# A nanobody against an HTH arsR-type domain-containing protein

The target is a bacterial HTH arsR-type domain-containing protein: MRPLIHPAIDDVRPEAILHALSDPARAAIFARIMRAGCVEACSALAAVGDRVIPKSSLSNHFKILREAGLIRSERAGVEVRNHSRWDEIEARFPGLLPGIINAYAATPAGNADGIAALDDD

The starting nanobody, numbered sequentially along its chain, is: DVQLVESGGGLVQAGGSLRVSCAASGRTSRIYVTGWFRQAPGKEREFVAAIIWTGDSTYYADSVKGRFTISRDSAKNTVYLQMNSLKPEDTAVYYCAADFVLLNGDPSDPSEYQYWGQGTQVTVSS

Here is the predicted structure of the unmutated complex.
């Protein structure tokens, strides 16, 4: 079982955040984690838009978010719970996360197209 | 985290005007959107108006367009709803709501908002 890698807040890089959130579906996953405060890997995220995200793709999305410093993951038995690090990032980079997340929400057709394209990744 | 307090409600005659206010406190630098909703007795809560804090984008329910104006005073962390040409059907408890994101980009959906005030009564007499 691999260790869950989390950067210290002072080591979080803005370019890593931008890369992690450059994928519209991954940004939507992060926004749902942030809104819920904590989500189990599968059930809260199964219906992003009209699509069900494959379990293997979802695991990779969590890994990218975790290593970028956007979420903190912890094992709870056989499940992994993902917690938002929004407040830590907001304190360090004011306005960065709201700017990105709300820009996606302002382009609804783009969000639908981005989610539909994720199966090729 | 964020607390919202409405004020300025009251009794007004039809055709009159009233301004209600929504004062935000706490972590107000995170607020992205503020909306006004209303609920008359026995009815569902309905959207009235919303304003995006990072610009001047405003949204109105069709029933209030041209009569109501939403505005914001960033220095006071306060959002106003100016209600003109009031009608008896505008009688309701008016709630402000706020959030730091719009997950689905729909400011008219009450589920987009995590923070809600207690409401202020507006009564329009014929």
């Amino acid at each position: 079982m691999r260790p869950l890698i989390h950067p210290a807040i002072d080591d979080v890089r803005p370019e890593a955040i931008l890369h992690a959130l450059s994928d519209p579906a991954r940004a939507a996953i992060f926004a749902r984690i942030m809104r819920a405060g904590c989500v189990e890997a599968c059930s809260a995220l199964a219906a992003v838009g009209d699509r069900v995200i494959p379990k293997s793709s979802l695991s990779n999305h969590f890994k990218i978010l975790r290593e970028a410093g956007l979420i903190r993951s912890e094992r709870a038995g056989v499940e992994v719970r993902n917690h938002s690090r929004w407040d830590e990032i907001e304190a360090r980079f004011p306005g960065l996360l709201p700017g990105i997340i709300n820009a996606y929400a302002a382009t609804p057709a783009g969000n639908a197209d981005g989610i539909a394209a994720l199966d090729d990744d | 985290d964020v607390q919202l307090v409405e004020s300025g409600g009251g009794l007004v005659q039809a055709g009159g005007s009233l301004r209600v206010s929504c004062a935000a406190s706490g972590r107000t630098s995170r607020i992205y959107v503020t909306g006004w909703f209303r609920q008359a007795p026995g009815k569902e809560r309905e959207f009235v108006a919303a304003i995006i804090w990072t610009g001047d984008s405003t949204y109105y329910a069709d029933s209030v367009k041209g009569r109501f104006t939403i505005s914001r005073d960033s220095a006071k962390n306060t959002v106003y709803l100016q209600m003109n040409s009031l009608k008896p059907e505008d009688t309701a408890v008016y709630y402000c709501a706020a959030d730091f994101v719009l997950l689905n980009g729909d400011p008219s959906d009450p589920s987009e908002y995590q923070y809600w005030g207690q409401g202020t009564q507006v009564t329009v007499s014929s």

Nothing here has been measured; all structures and all effects on binding are a model's predictions.

## The CDR1 and CDR3 loops

After Arg30→Ser in CDR1, predicted affinity for the target is essentially unchanged. The model cannot place the nanobody reliably with either the long, positive side chain or the small, neutral one, so there are no contacts to compare. The starting sequence remains the working design, the best so far and the base for the next variant.

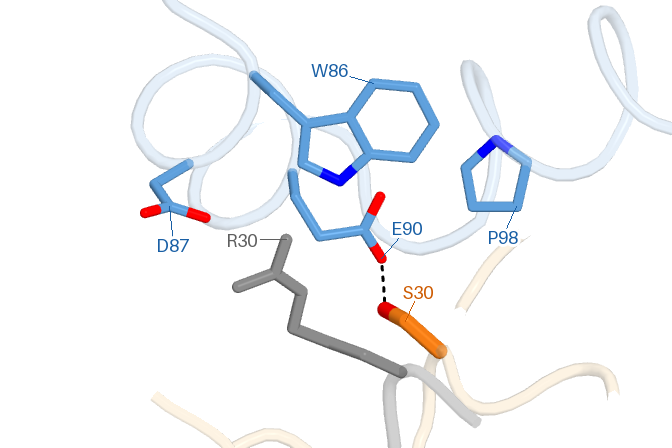
Arg30→Ser, with the old side chain in gray, the new one in orange, and target residues Trp86, Asp87, Glu90 and Pro98 in blue. Only one of the repeated predictions is pictured each time, with dashes for its possible hydrogen bonds; a bond that most other predictions lack is treated as absent in the text.

If Leu102→Pro were made in CDR3, binding would probably be compromised. Proline restricts the backbone and removes its amide hydrogen, either of which might hurt the loop, but neither version has a dependable pose to confirm this. Leucine stays.

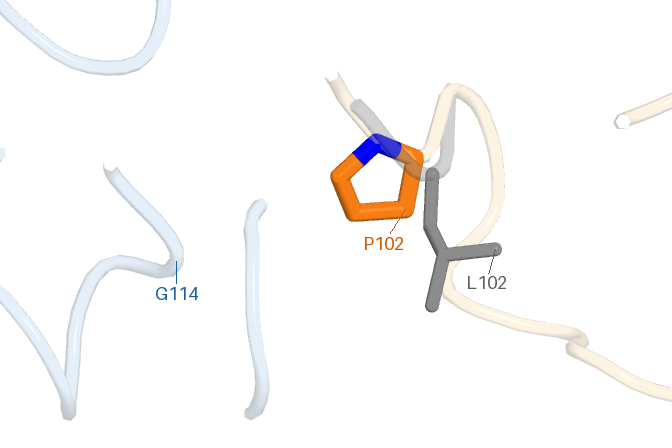
Leu102→Pro near target Gly114, with the old binder laid onto the new pose.

The CDR3 combination Phe100→Tyr + Val101→Pro + Leu103→Glu impairs predicted binding. It brings a hydroxyl, a backbone constraint and a negative charge into a hydrophobic stretch. The binder's placement remains uncertain, and the loss cannot be assigned to any one edit. None is kept.

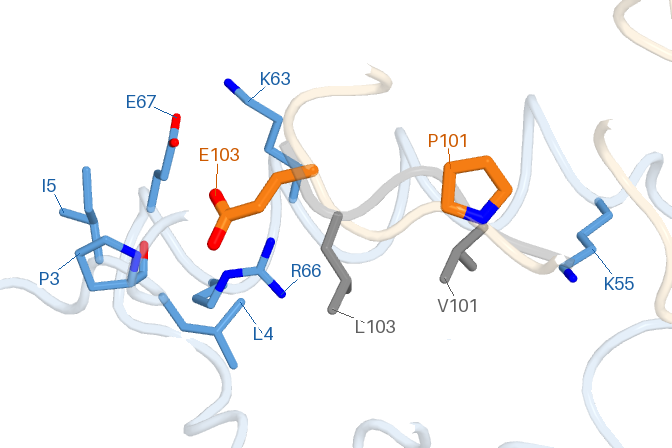
Leu103→Glu and Val101→Pro, with the old binder laid onto the new pose, among target residues including Leu4, Lys55, Lys63 and Arg66.

For the Phe100→Tyr + Gly105→Leu variant, also in CDR3, computed affinity declines. The aromatic ring gains a polar tip, and a flexible glycine gives way to a bulky residue. Without a settled pose, contacts cannot say which matters, and both edits are dropped.

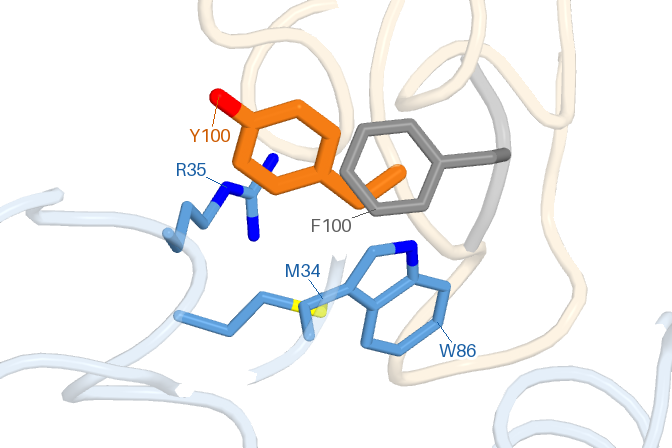
Phe100→Tyr with target Met34, Arg35 and Trp86.

## The CDR2 loop

Per the model, binding after Thr54→Ile moves upward relative to the working design. The nanobody now takes a well-defined pose, in which its Ile54 rests against Pro98 in a target helix. Both threonine and isoleucine branch close to the backbone, but isoleucine offers only hydrocarbon, which plausibly suits the nonpolar proline ring better than a hydroxyl does. Ile54 is carried forward.

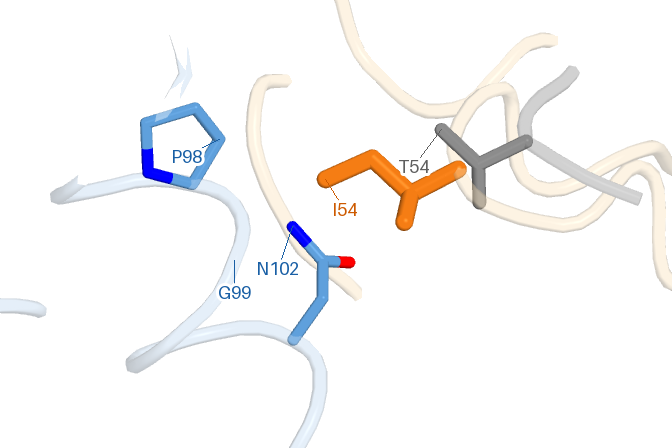
Thr54→Ile with target Pro98, Gly99 and Asn102.

Applied to this new working design, Ile52→Phe is predicted to be detrimental. The binder's Ile52 only grazes target Asn102, yet with phenylalanine there the pose becomes uncertain again. A light contact need not mean spare room: the rigid ring may crowd the target or disturb CDR2 itself. Isoleucine is retained.

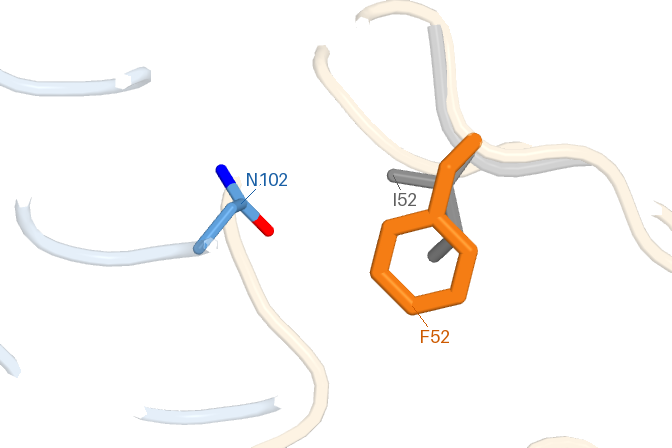
Ile52→Phe with target Asn102.

## Around the target's Trp86 and Asp87

Predicted affinity after Ser29→Ala + Glu112→Asn + Tyr113→Glu is greatly reduced. Beforehand, Ser29 in CDR1 makes a backbone hydrogen bond to target Trp86. In CDR3, Glu112 makes one to target Arg35, which the binder's Tyr113 also brushes. Afterward, no reliable pose remains. Backbone bonds can in principle survive a change of side chain, so altered loop shape is a possible cause, though the three edits cannot be separated. All are discarded.

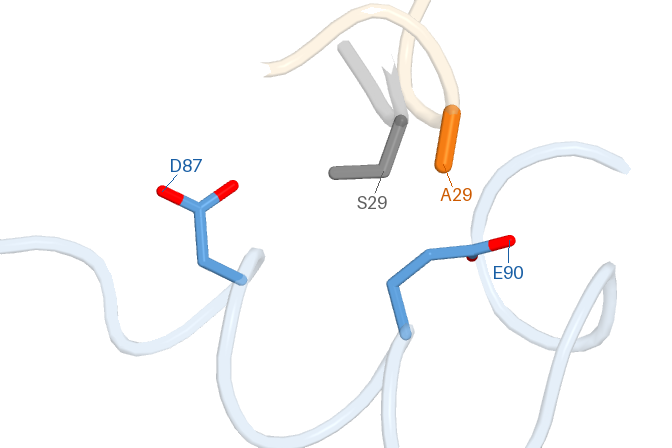
Ser29→Ala with target Asp87 and Glu90.

If Arg30→Ser were made in the present working design, binding would probably suffer. The binder's Arg30 lies against target Met34 and forms a salt bridge with target Asp87; with serine, the model loses confidence in the pose. Serine has neither the reach nor the charge for these roles. The same edit is neutral in the starting sequence, presumably because there is no settled interface to lose. Arginine stays.

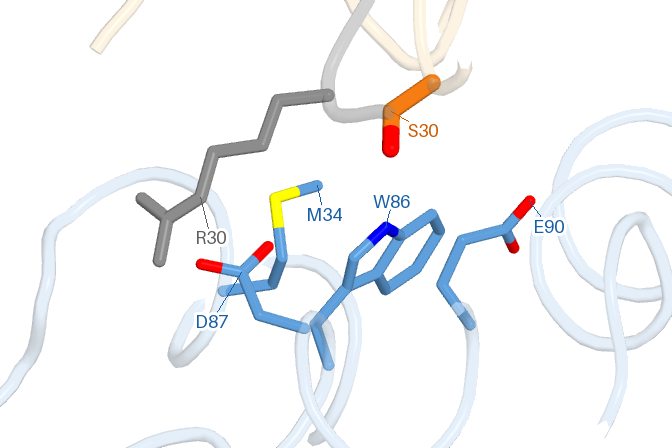
Arg30→Ser with target Met34, Trp86, Asp87 and Glu90.

Arg27→His, also in CDR1, weakens modelled binding. The binder's Arg27 forms its own salt bridge with target Asp87, whereas the shorter, mostly uncharged histidine hardly reaches that carboxylate.

The effects spread. The binder's Tyr32 loses its hydrogen bond to target Glu90, and target Arg35 loses both its packing with binder Asp99 and its bond to the backbone of binder Ser111. Target Asn102 gains packing from binder Tyr32 and a backbone hydrogen bond from binder Leu102, apparently too little to compensate. The edit is dropped, and both CDR1 arginines appear well matched to this acidic patch.

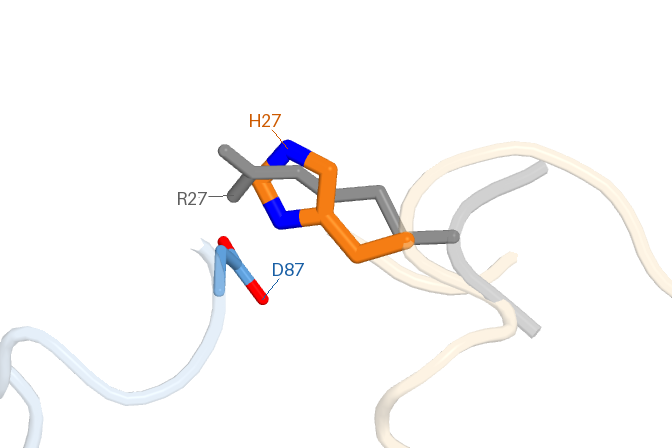
Arg27→His with target Asp87.

## CDR3 and the target's Arg35

For the Tyr113→Phe variant, predicted affinity improves. This CDR3 residue makes only glancing contact with target Arg35, with or without its hydroxyl, so the contacts do not explain the gain. Phe113 joins the working design.

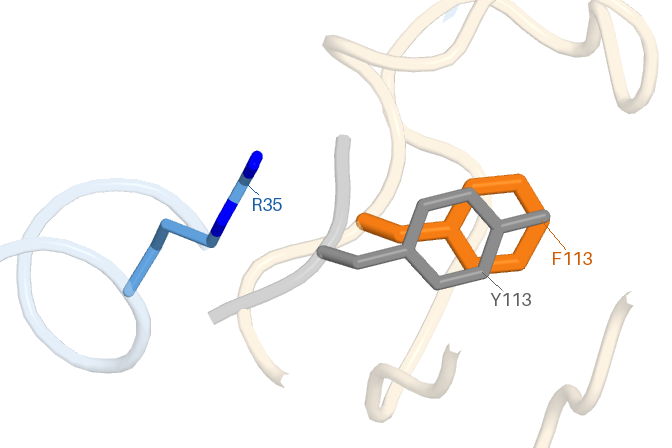
Tyr113→Phe with target Arg35.

Per the model, binding after Phe100→Tyr moves sharply downward. The binder's Phe100 nestles among the target's helical residues Ala31, Met34, Arg35, Trp86 and Ile101, while its backbone hydrogen-bonds to target Asn102. With tyrosine, the binder can no longer be placed with confidence. The only addition is a hydroxyl, which suggests that this largely nonpolar pocket lacks either room or a bonding partner for it. The edit is rejected.

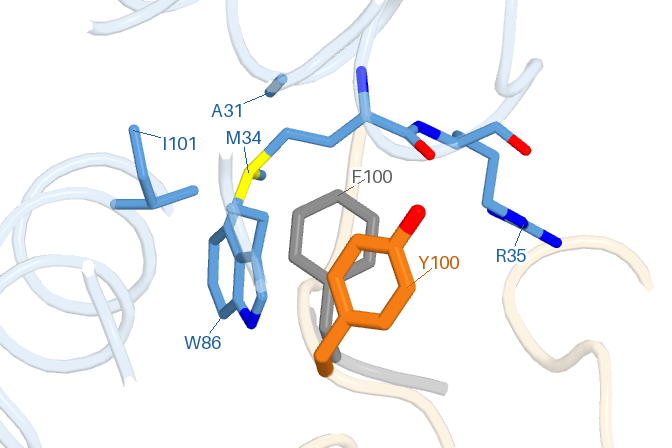
Phe100→Tyr with target Ala31, Met34, Arg35, Trp86 and Ile101.

Gln114→Met is predicted to be detrimental to binding. The binder's Gln114 lies against target Arg35, but methionine keeps only a faint contact, and over in CDR2, Ile54 loses its packing against target Pro98. A polar amide may be a better neighbor for the charged arginine than a thioether is, and the distant loss hints at a small shift of the binder. Glutamine stays.

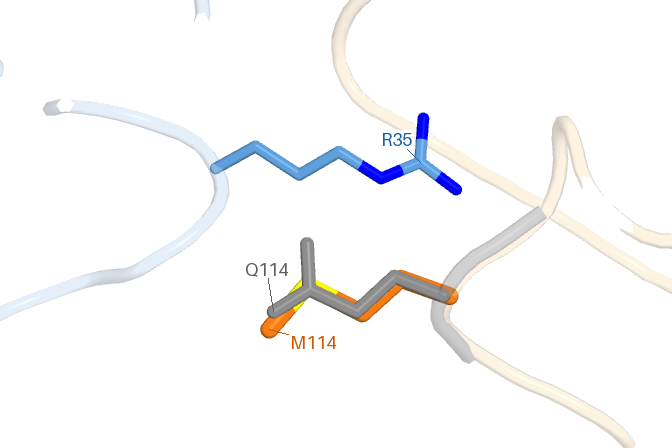
Gln114→Met with target Arg35.

## The target surface from Trp86 to Asn102

After Ser29→Thr + Ser57→Arg + Phe100→Ala, one edit in each CDR, predicted affinity is improved. The pose shifts. In CDR1, Ser29 has a backbone hydrogen bond to target Trp86 and another hydrogen bond to target Asp87; Thr29 gives these up and merely skims target Trp86 and Glu90. In CDR2, Ser57 has no steady partner, whereas the longer Arg57 hydrogen-bonds to the backbone of target Asn102. In CDR3, Ala100 surrenders most of the phenylalanine's packing but keeps contact with target Trp86 and the backbone bond to target Asn102.

Elsewhere, the binder's Tyr32 leaves target Trp86, binder Tyr32 and Ile54 both settle against target Gly95, and binder Ile52 closes onto target Asn102. A smaller residue at binder position 100 may allow a reseating that the larger tyrosine cannot, or the new arginine bond may drive the gain. No variant isolates these effects, and all three edits are carried forward.

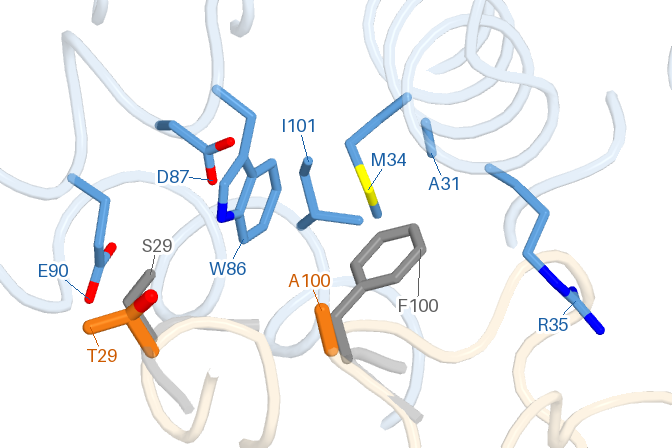
Phe100→Ala and Ser29→Thr with target Ala31, Met34, Arg35, Trp86, Asp87, Glu90 and Ile101.

If Tyr32→Trp were made in CDR1, binding would probably be weakened. The binder's Tyr32 hydrogen-bonds to target Glu90 and packs against it, as well as against target Gly95 and Pro98. Tryptophan keeps only the last two contacts, and binder Arg57 loses its bond to target Asn102. Binder Thr29 gains hydrogen bonds to target Trp86 and Asp87, and binder Asp99 gains packing against target Arg35, but the balance is unfavorable. Tyrosine seems to fit because it offers both a ring for the nonpolar surface and a hydroxyl for the carboxylate. It is retained.

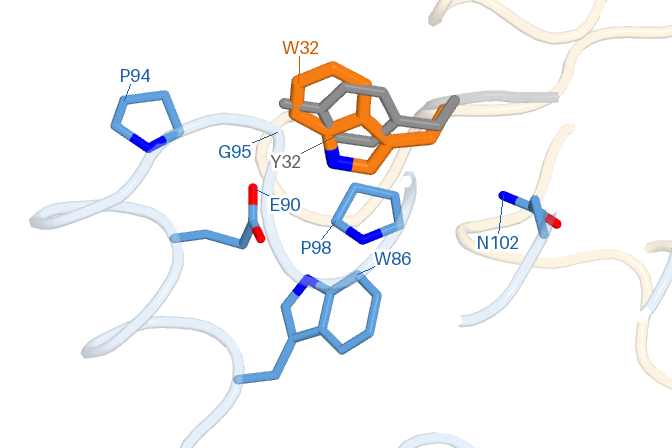
Tyr32→Trp with target Trp86, Glu90, Pro94, Gly95, Pro98 and Asn102.

## The faces presented by CDR2 and CDR3

Leu103→Tyr in CDR3 leaves predicted binding about where it is. Leucine lies across Ala31, Arg32 and Arg35 on a target helix, and tyrosine keeps the contacts with target Ala31 and Arg35. This surface seems to accept either a large aliphatic side chain or an aromatic one. With no clear gain, the working design keeps leucine.

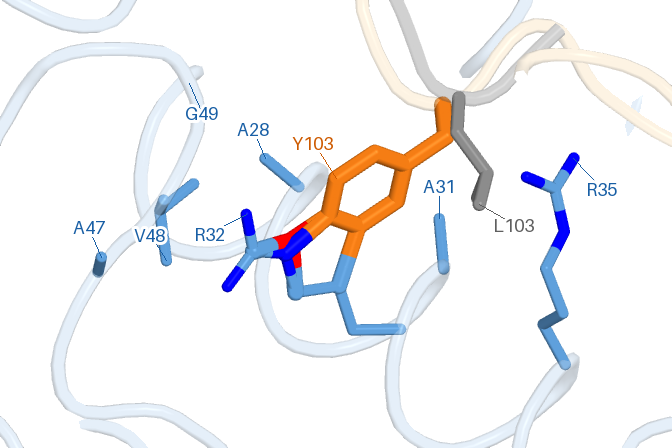
Leu103→Tyr with target residues including Ala28, Ala31, Arg32 and Arg35.

For the Ile54→Ser variant, computed affinity declines. Ile54 in CDR2 covers target Gly95, Pro98 and Gly99, while serine manages only a slight touch on the last of these. Binder Arg57 also loses its bond to target Asn102, although binder Leu102 gains contact with target Ala105. Both small hydroxyl residues seen here, threonine and serine, fare worse than isoleucine, suggesting that this glycine and proline surface favors nonpolar bulk. Isoleucine stays.

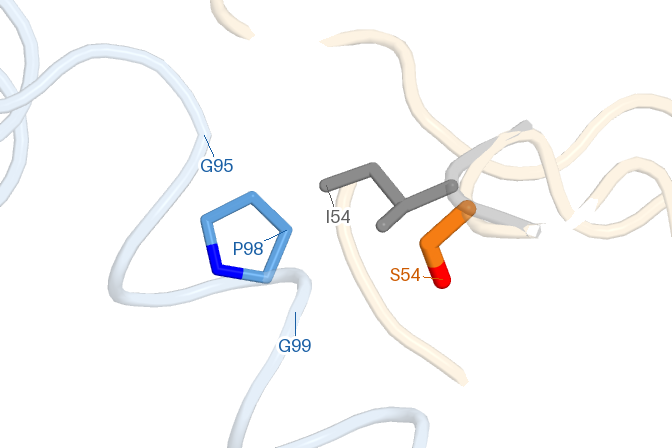
Ile54→Ser with target Gly95, Pro98 and Gly99.

Per the model, binding after Arg57→Lys + Leu103→Ser moves downward. In CDR2, lysine preserves the charge but loses the hydrogen bond to the backbone of target Asn102, and only just reaches target Ala106. In CDR3, serine keeps contact with target Ala31 but lets go of target Arg32 and Arg35. Binder Leu102 again gains packing against target Ala105. The loss of arginine's broad hydrogen-bonding group, of leucine's bulk, or of both could account for the decline. Neither edit is kept.

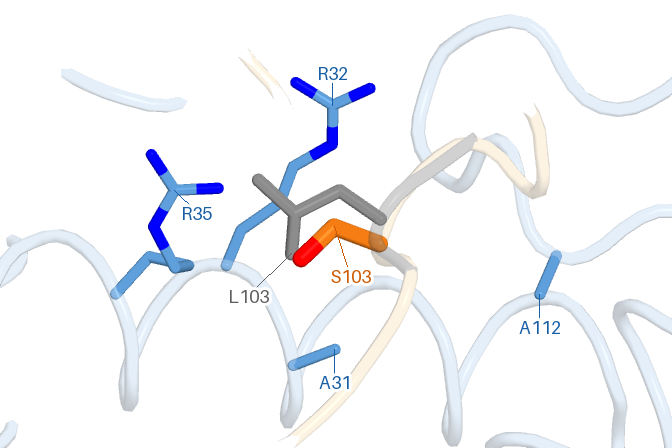
Leu103→Ser with target Ala31, Arg32, Arg35 and Ala112.

Applied to the working design, Asp99→Val + Leu103→Tyr in CDR3 is predicted to be beneficial. The binder's Asp99 forms a salt bridge with target Arg35, whereas valine has no lasting contact with the target. Binder Tyr103 rests against target Ala31 and Arg32, without leucine's contact to target Arg35. Elsewhere, binder Thr29 gains a backbone hydrogen bond to target Trp86, binder Tyr32 trades target Gly95 for Trp86, and binder Val101 gains packing against target Ala31. Binder Asn104 loses a hydrogen bond to target Arg32.

Because Leu103→Tyr alone is neutral on the same background, the gain points to Asp99→Val, by itself or in concert with the tyrosine. Valine may help shape CDR3 in a way that outweighs the lost salt bridge. Both edits are kept.

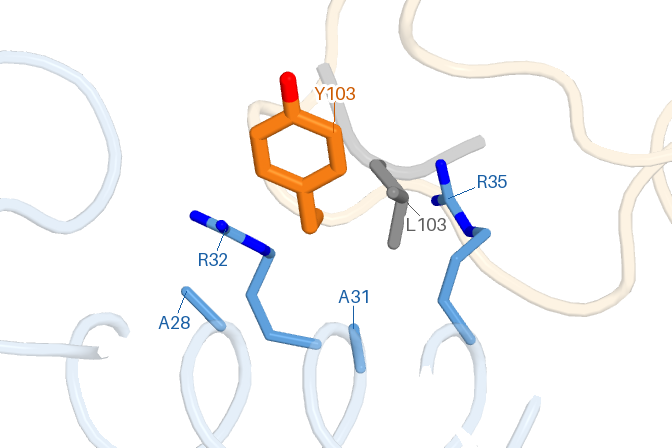
Leu103→Tyr with target Ala28, Ala31, Arg32 and Arg35.

## The whole interface

The best design overall carries Ser29→Thr + Thr54→Ile + Ser57→Arg + Asp99→Val + Phe100→Ala + Leu103→Tyr + Tyr113→Phe. It has a confidently modelled interface and is predicted to bind far better than the starting nanobody.

Its sequence is: DVQLVESGGGLVQAGGSLRVSCAASGRTTRIYVTGWFRQAPGKEREFVAAIIWIGDRTYYADSVKGRFTISRDSAKNTVYLQMNSLKPEDTAVYYCAAVAVLYNGDPSDPSEFQYWGQGTQVTVSS

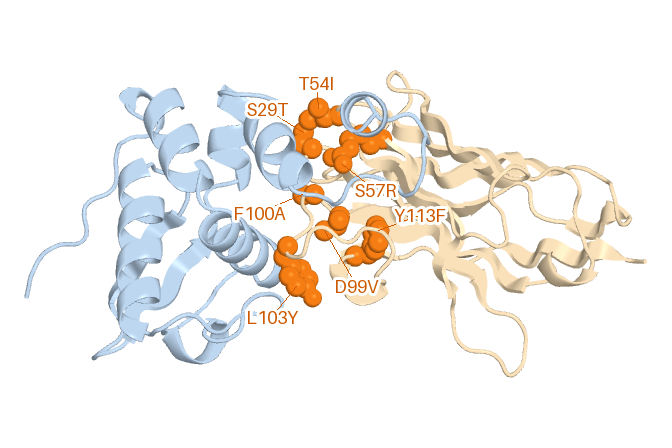
The whole final complex, with the target in pale blue, the binder in pale orange, and side chains that differ from the start as orange spheres.

In CDR1, the predictions favor arginines at 27 and 30, both paired with target Asp87, and a tyrosine at 32 that bonds to target Glu90 while lying against target Trp86 and Pro98. In CDR2, they favor isoleucine at 52 against target Asn102 and at 54 over target Gly95, Pro98 and Gly99. Arginine at binder position 57 reaches the target backbone, though its benefit is never tested alone. The binder's unedited Tyr59 and framework Lys65 extend the interface to the backbone of the target loop at Ala106 and Ala109.

CDR3 holds on largely through its backbone, bonding from positions 100 and 102 to target Asn102, from 105 to target Ala106, and from 111 and 112 to target Arg35. Its Val101 supplies broad, mostly nonpolar packing. Within this loop, the predictions favor leucine or tyrosine at 103, phenylalanine at 113 and glutamine at 114, along with valine at 99 and alanine at 100 in the combinations tried.

On the binder, the predictions argue against tyrosine at 100 above all, and also against bulkier rings at 32 or 52, a small polar residue at 54, methionine at 114 and the loss of either CDR1 arginine. Proline at 102 is disfavored too, although that result comes without a dependable pose.